The target was a DUF3297 family protein from Comamonadaceae, or possibly one domain of it: MSESNATRPALPDHLSIDPRSPHHVAAVFEHDIGIRFNGKERSDVEEYCVSEGWIKVPAGKTVDRKGRPLLLKLKGQVEAFYR

The starting binder was a 126-residue nanobody, numbered here sequentially along its chain: QVQLVESGGGLVQAGDSLRLSCAASGRTSDIRGIAWFRQAPGKEREFVAAIYWYYDYTYYADSVRGRFTISKDNAKNTVNLRMNSLKSEDTAIYYCAANELGINSLPPKPSRYSYWGQGTQVTVSS

Co-folded model of the target and the binder:
């Protein structure tokens, strides 16, 4: 799809779904975001940083004491895009 | 593996309030996004509101912003949609939907949601 990004914000270098994170950018989550990690799409990414080359994903079904999933940091090539 | 059951629909008059509930059961730890969609007769299913399962992040369609509130009750594994100031245009079957998508957990696209309830009818008479 070659739609213009004039009304969509650019995807940030560092993005988190956690609204308490300084890297939470609410406006981007209204759009259909894709993440590739080492060339393959992943659907379970909760935080990424392109320049530092990592994603954070759930470490299975384990949650912390606030009920939030424990995250595993995986280093590799990261690409974020709008579909 | 996830079952969703909507409740709380009914017939109300314009200006009334109504509260819908979506009960989730099964492997609810896999859920990331929960959303409400609605479908009026002869129309396509449209996005209403979404909430991220694990945080207080919510997102609303412009047509309902300020009138509807989505919230999650962690103790009951339910997501509620409080609908205030109802209009005849809100008449539709309301569906609860869920996905297992992380950062892309709240898109306003039905195709991004893997689990769906059977729907509950809301009718707003003028």
């Amino acid at each position: 799809m070659s739609e213009s990004n004039a009304t969509r914000p650019a995807l940030p270098d560092h993005l988190s779904i956690d609204p308490r994170s300084p890297h939470h950018v609410a406006a981007v989550f209204e759009h259909d975001i894709g993440i590739r990690f080492n060339g393959k799409e992943r659907s379970d990414v909760e935080e990424y940083c392109v320049s530092e080359g990592w994603i954070k994903v759930p470490a299975g079904k384990t949650v912390d004491r606030k009920g939030r999933p424990l995250l595993l940091k995986l280093k590799g090539q990261v690409e974020a895009f709008y579909r | 593996q996830v079952q969703l059951v909507e409740s709380g629909g009914g017939l109300v008059q314009a200006g009334d309030s109504l509260r819908l509930s979506c009960a989730a059961s099964g492997r609810t730890s896999d859920i990331r996004g929960i959303a409400w969609f609605r479908q009026a007769p002869g129309k396509e299913r449209e996005f209403v509101a979404a909430i991220y399962w694990y945080y207080d992040y919510t997102y609303y369609a412009d047509s309902v912003r300020g009138r509807f509130t989505i919230s999650k009750d962690n103790a009951k594994n339910t997501v509620n949609l409080r609908m205030n100031s109802l209009k005849s245009e809100d008449t539709a079957i309301y569906y609860c939907a869920a996905n297992e998508l992380g950062i892309n957990s709240l898109p306003p696209k039905p195709s991004r949601y893997s689990y769906w309830g059977q729907g509950t009818q809301v009718t707003v008479s003028s």

The site combined a hydrophobic patch (the target's Leu15, Phe29, Ile33 and Tyr48) with acidic residues (Glu30, Asp32 and Glu46) and surrounding loops. The nanobody's CDR3 covered the patch, CDR2 lay against the stretch from Ile17 to Glu30, and CDR1 approached Lys61 and Glu46. None of these binders was made or assayed, so all structures and outcomes are predictions. Each design was compared with the best so far, called the reference.

The first design put methionine in place of Gly102 in CDR3, and predicted affinity fell. The glycine had formed a backbone hydrogen bond with the target's Ser43, whereas the variant could not be placed reliably. Backbones pairing this closely may leave little room for a side chain.

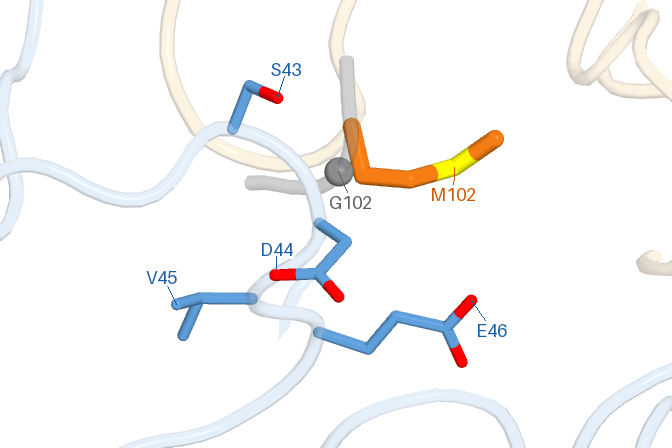
Methionine in place of Gly102 near the target's Ser43 to Glu46, with the old residue gray, the new one orange and the target blue. Dashes in these pictures mark polar contacts in a single prediction; a bond that most other predictions lack is treated as absent in the text.

With aspartate in place of Tyr57 in CDR2, predicted affinity was lower. Tyrosine had rested against the target's Pro19, His24, Ala26 and Phe29 and hydrogen-bonded to the Ala26 backbone. The variant's position was uncertain, but a negative charge was plausibly unwelcome on this largely nonpolar surface.

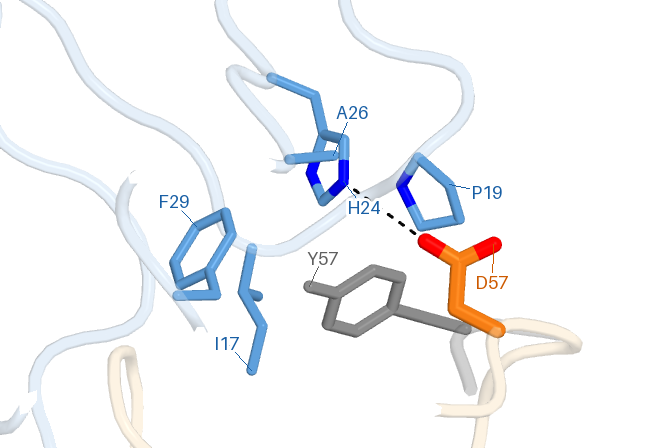
Aspartate in place of Tyr57, with the target's Pro19, His24, Ala26 and Phe29.

Tyrosine in place of Pro108 in CDR3 lowered predicted affinity. Proline had only grazed the target's Glu30, and no dependable binding geometry emerged for the variant. So slight a contact explained little, though the loop may have needed proline's rigidity or compactness.

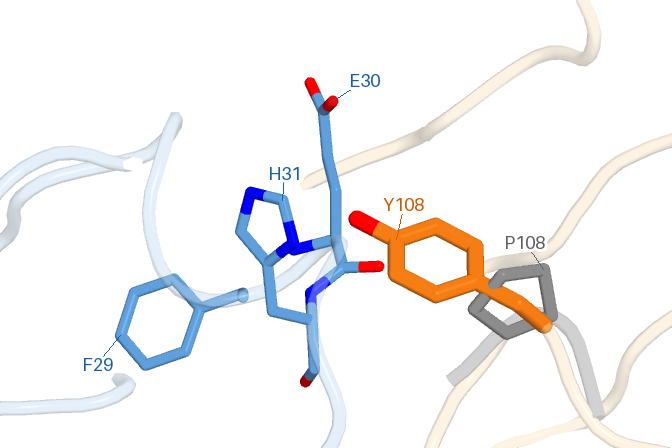
Tyrosine in place of Pro108, overlaid on the earlier design's pose, near the target's Phe29, Glu30 and His31.

Next came proline in place of Gly102, and predicted affinity fell. The placement was again unreliable, leaving the bond to the target's Ser43 in doubt. Proline restricts the backbone and lacks an amide hydrogen, and its ring, like methionine's side chain, may have crowded the pairing.

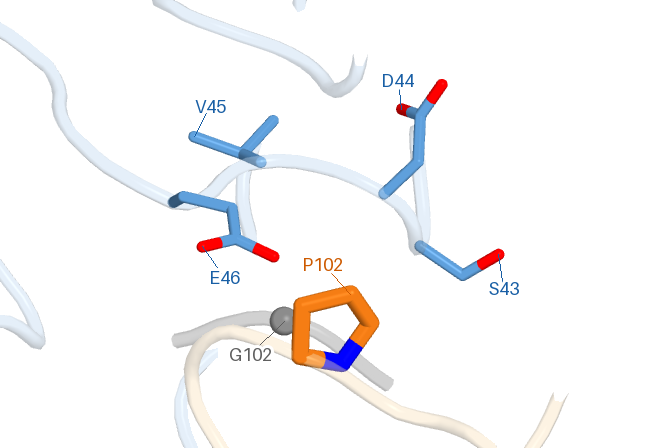
Proline in place of Gly102, beside the target's Ser43 to Glu46.

Arginine in place of Lys109 in CDR3 left predicted affinity essentially unchanged. It kept the salt bridge to the target's Asp32, though not lysine's packing against that residue. The positive charge seemed to matter more than its carrier.

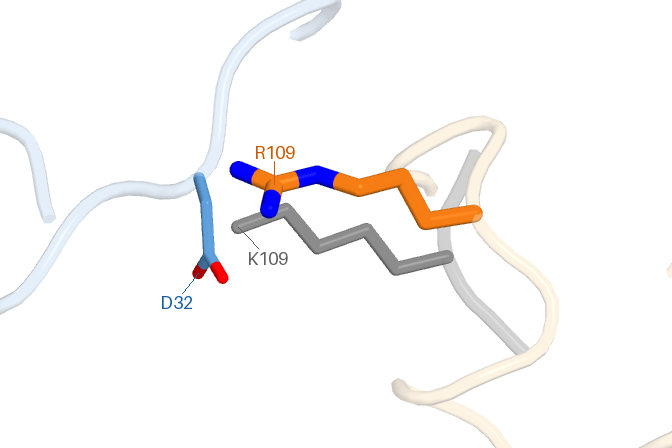
Arginine in place of Lys109, with the target's Asp32.

For phenylalanine in place of Tyr57, predicted affinity held steady. The ring still met the target's Pro19, His24, Ala26 and Phe29, and added Ile17. Removing the hydroxyl cost the hydrogen bond to Ala26, which was apparently dispensable or offset by the extra packing.

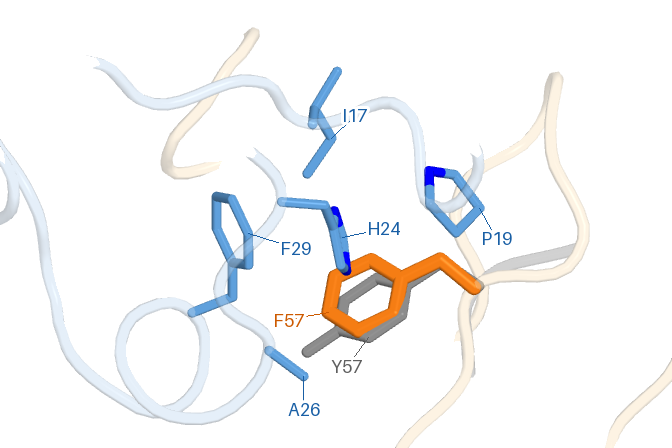
Phenylalanine in place of Tyr57, among the target's Ile17, Pro19, His24, Ala26 and Phe29.

When phenylalanine went in place of Ser29 in CDR1, predicted affinity rose. Serine had hardly reached the target's Lys61, but the ring lay against Gly60, Lys61, Val63 and Pro69, probably burying nonpolar loop surface that had gone unused. Elsewhere, the binder's Tyr54 lost the target's Gly67, and its Ile103 traded the target's Ile33 for Ser16. This design became the reference.

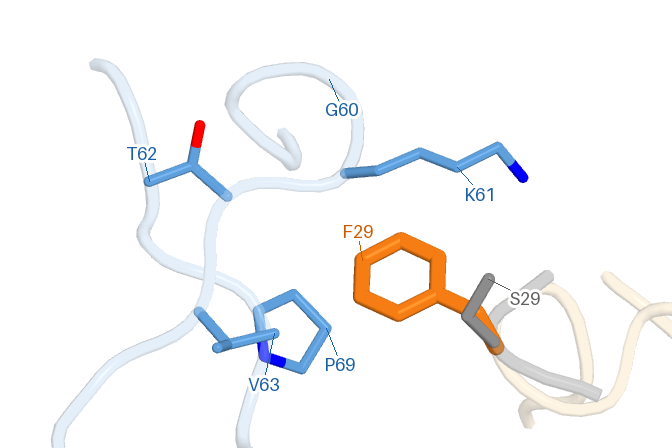
Phenylalanine in place of the binder's Ser29, with the target's Gly60 to Val63 and Pro69.

Leucine in place of Ile103 in CDR3 made no real difference to predicted affinity. Both residues packed against the target's Leu15, Ser16, Phe29, Ile35 and Tyr48 and formed a backbone hydrogen bond with Val45. Leucine also packed against Ile17, Val45 and Glu46, so a longer contact list was no guarantee of improvement.

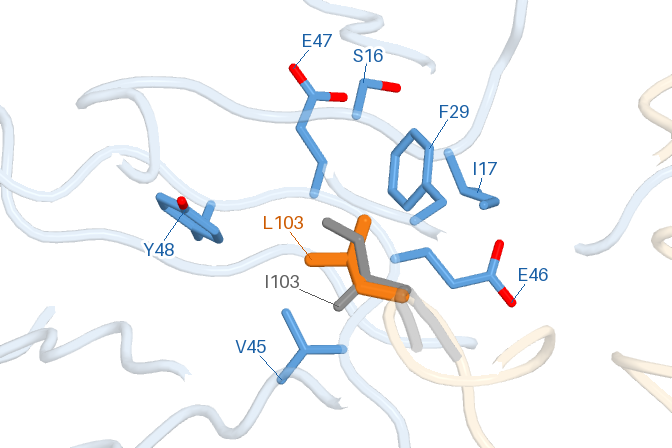
Leucine in place of Ile103, with the target's Ser16, Ile17, Phe29 and Val45 to Tyr48.

A design with leucine in place of Tyr55 in CDR2 had lower predicted affinity. Leucine touched the same target residues, Ile17, Asp18, Pro19 and Arg68, though a flat ring may have covered them better. The fit also shifted elsewhere: the binder's Phe29 lost the target's Pro69, while its Ile103 exchanged the target's Ser16 for Ile33.

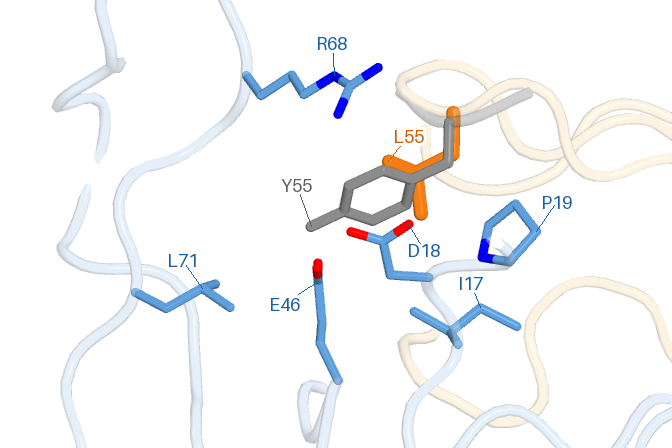
Leucine in place of Tyr55, near the target's Ile17, Asp18, Pro19 and Arg68.

With leucine in place of Gly102, predicted affinity fell sharply. Where glycine had paired with the target's Ser43, the variant gave no trustworthy arrangement. Methionine, proline and leucine had now all fared worse, suggesting that this position needed glycine's small size or backbone freedom.

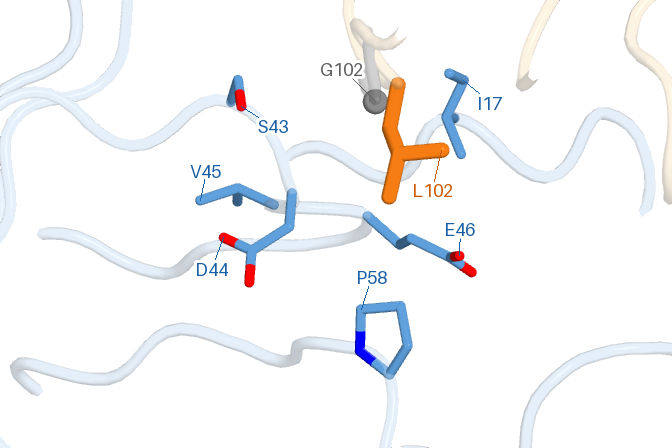
Leucine in place of Gly102, with the target's Ile17, Ser43 to Glu46 and Pro58.

Valine in place of Pro107 in CDR3 raised predicted affinity substantially. Proline had skimmed the target's Phe29, Glu30 and His31, whereas valine settled against Asp32. The binder's Asn104 gained a hydrogen bond to that aspartate, and its Ile103 regained the target's Ile33 while losing Ser16 and Ile35. Releasing proline's constraint may have let the loop seat better. This became the reference, carrying Phe29 and Val107.

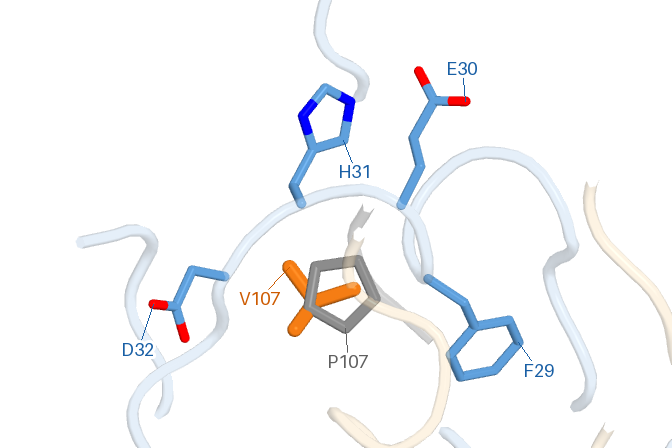
Valine in place of Pro107, alongside the target's Phe29 to Asp32.

Leucine in place of Ile103 was retried on this background, and predicted affinity stayed level. It kept the backbone bond to the target's Val45 and picked up Ser16, Ile17 and Ile35 while losing Ile33. The patch appeared to accept either branched hydrophobic shape.

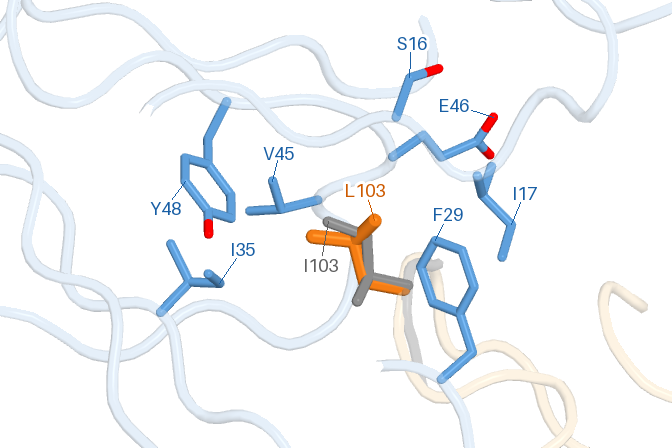
Leucine in place of Ile103, with the target's Ser16, Ile17, Phe29, Ile35, Val45, Glu46 and Tyr48.

After a swap to valine in place of Arg32 in CDR1, predicted affinity was much lower. Arginine had formed a salt bridge with the target's Glu46, while short, neutral valine made no lasting contact. The binder's Phe29 also lost the target's Val63 and Pro69, and its Tyr57 lost Ile17, so the bridge may have steadied neighbouring contacts too.

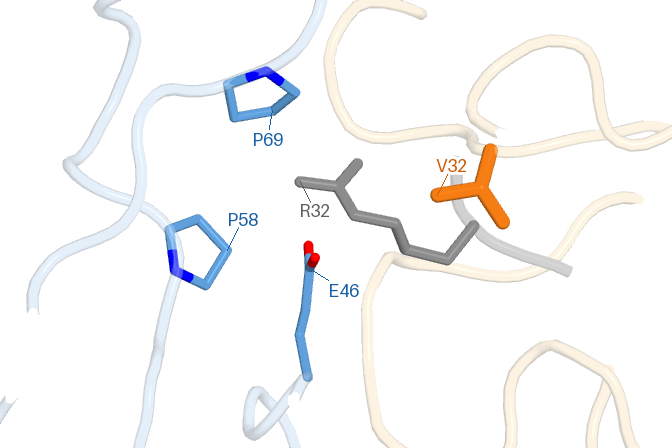
Valine in place of the binder's Arg32, near the target's Glu46, Pro58 and Pro69.

Lysine in place of Arg112 in CDR3 gave about the same predicted affinity. Both packed against the target's Asp32 and formed a salt bridge with it, and both sat near the like charge of its Arg83. The swap seemingly preserved attraction and repulsion alike.

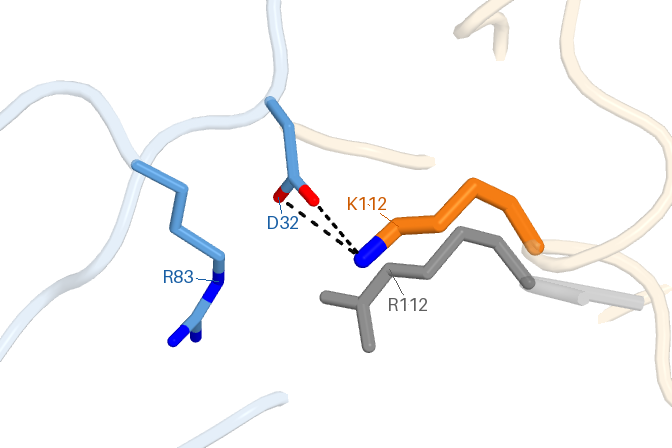
Lysine in place of Arg112, with the target's Asp32 and Arg83.

With arginine in place of Tyr59 in CDR2, predicted affinity scarcely moved. Tyrosine had packed against and hydrogen-bonded to the target's Glu30. Arginine kept the packing, added the target's Phe29 and bonded to the Ala26 backbone instead. It formed no salt bridge with Glu30, and the trade looked even.

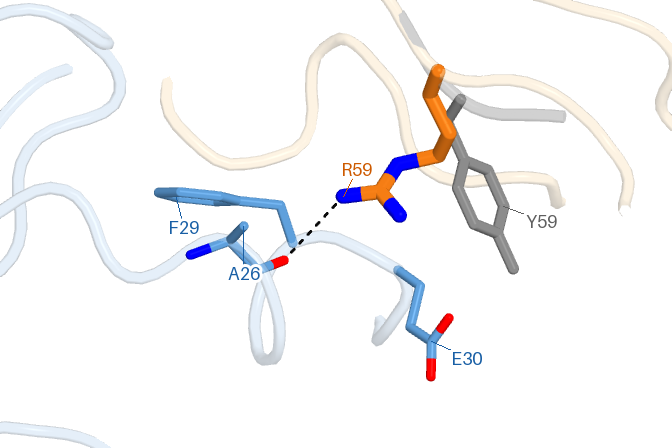
Arginine in place of Tyr59, with the target's Ala26, Phe29 and Glu30.

Threonine in place of Tyr57 brought no clear change in predicted affinity. Of tyrosine's packing against the target's Ile17, Pro19, His24 and Phe29, only His24 remained, but a hydrogen bond to the Ile17 backbone may have compensated. The binder's Ile103 and Arg112 lost packing against the target's Val45 and Asp32, respectively. A ring thus seemed optional, pointing to charge as aspartate's likelier problem.

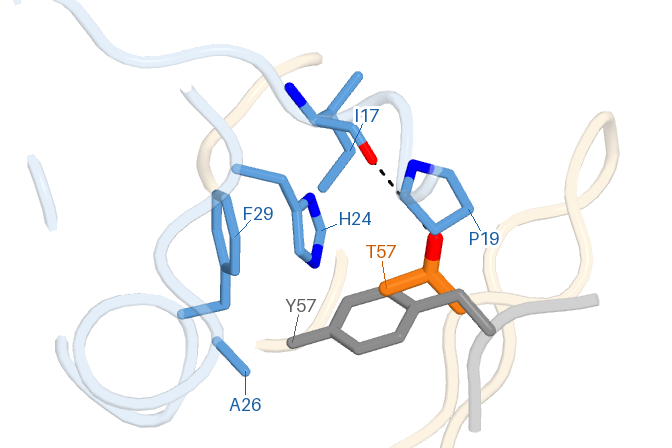
Threonine in place of Tyr57, near the target's Ile17, Pro19, His24 and Phe29.

For arginine in place of Tyr52 in CDR2, predicted affinity was higher. Tyrosine had packed against the target's Ile17 and hydrogen-bonded to Glu46. Arginine kept that packing but bonded to the Ile17 backbone and His24 instead, probably helped by its reach and multiple donors. The binder's Tyr57 lost the target's Ile17 and Phe29, while its Ile103 regained Ile35. This swap was kept.

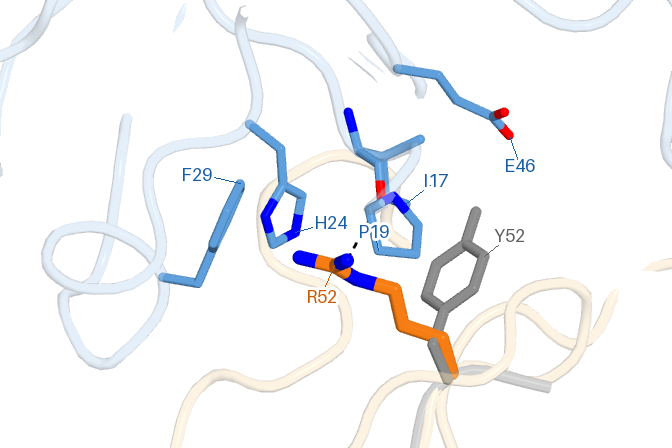
Arginine in place of Tyr52, with the target's Ile17, Pro19, His24, Phe29 and Glu46.

The best design overall carried Phe29, Arg52 and Val107, with a confidently modelled interface and a predicted affinity far higher than at the start: QVQLVESGGGLVQAGDSLRLSCAASGRTFDIRGIAWFRQAPGKEREFVAAIRWYYDYTYYADSVRGRFTISKDNAKNTVNLRMNSLKSEDTAIYYCAANELGINSLVPKPSRYSYWGQGTQVTVSS

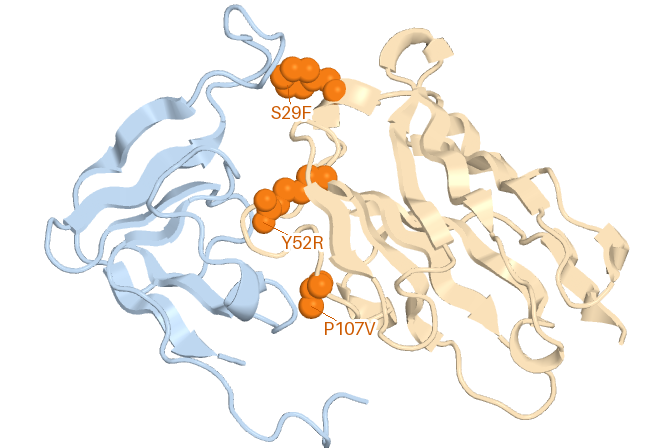
The final complex, with the target pale blue, the binder pale orange and the changed side chains as orange spheres.

Taken together, the predictions favored a CDR3 with glycine at 102, pairing with the target's Ser43, and isoleucine or leucine at 103 on the hydrophobic patch. They preferred valine to proline at 107 and accepted either lysine or arginine at 109 and 112, facing the target's Asp32. In CDR1 they favored phenylalanine at 29 against the target's Val63 and Pro69, and arginine at 32 opposite Glu46. In CDR2 they favored arginine at 52, reaching the target's Ile17 and His24, and tyrosine at 55, while 57 and 59 were more forgiving. The swaps they argued against were added bulk or rigidity at 102, tyrosine at 108, aspartate at 57, leucine at 55 and loss of the binder's salt bridge at 32.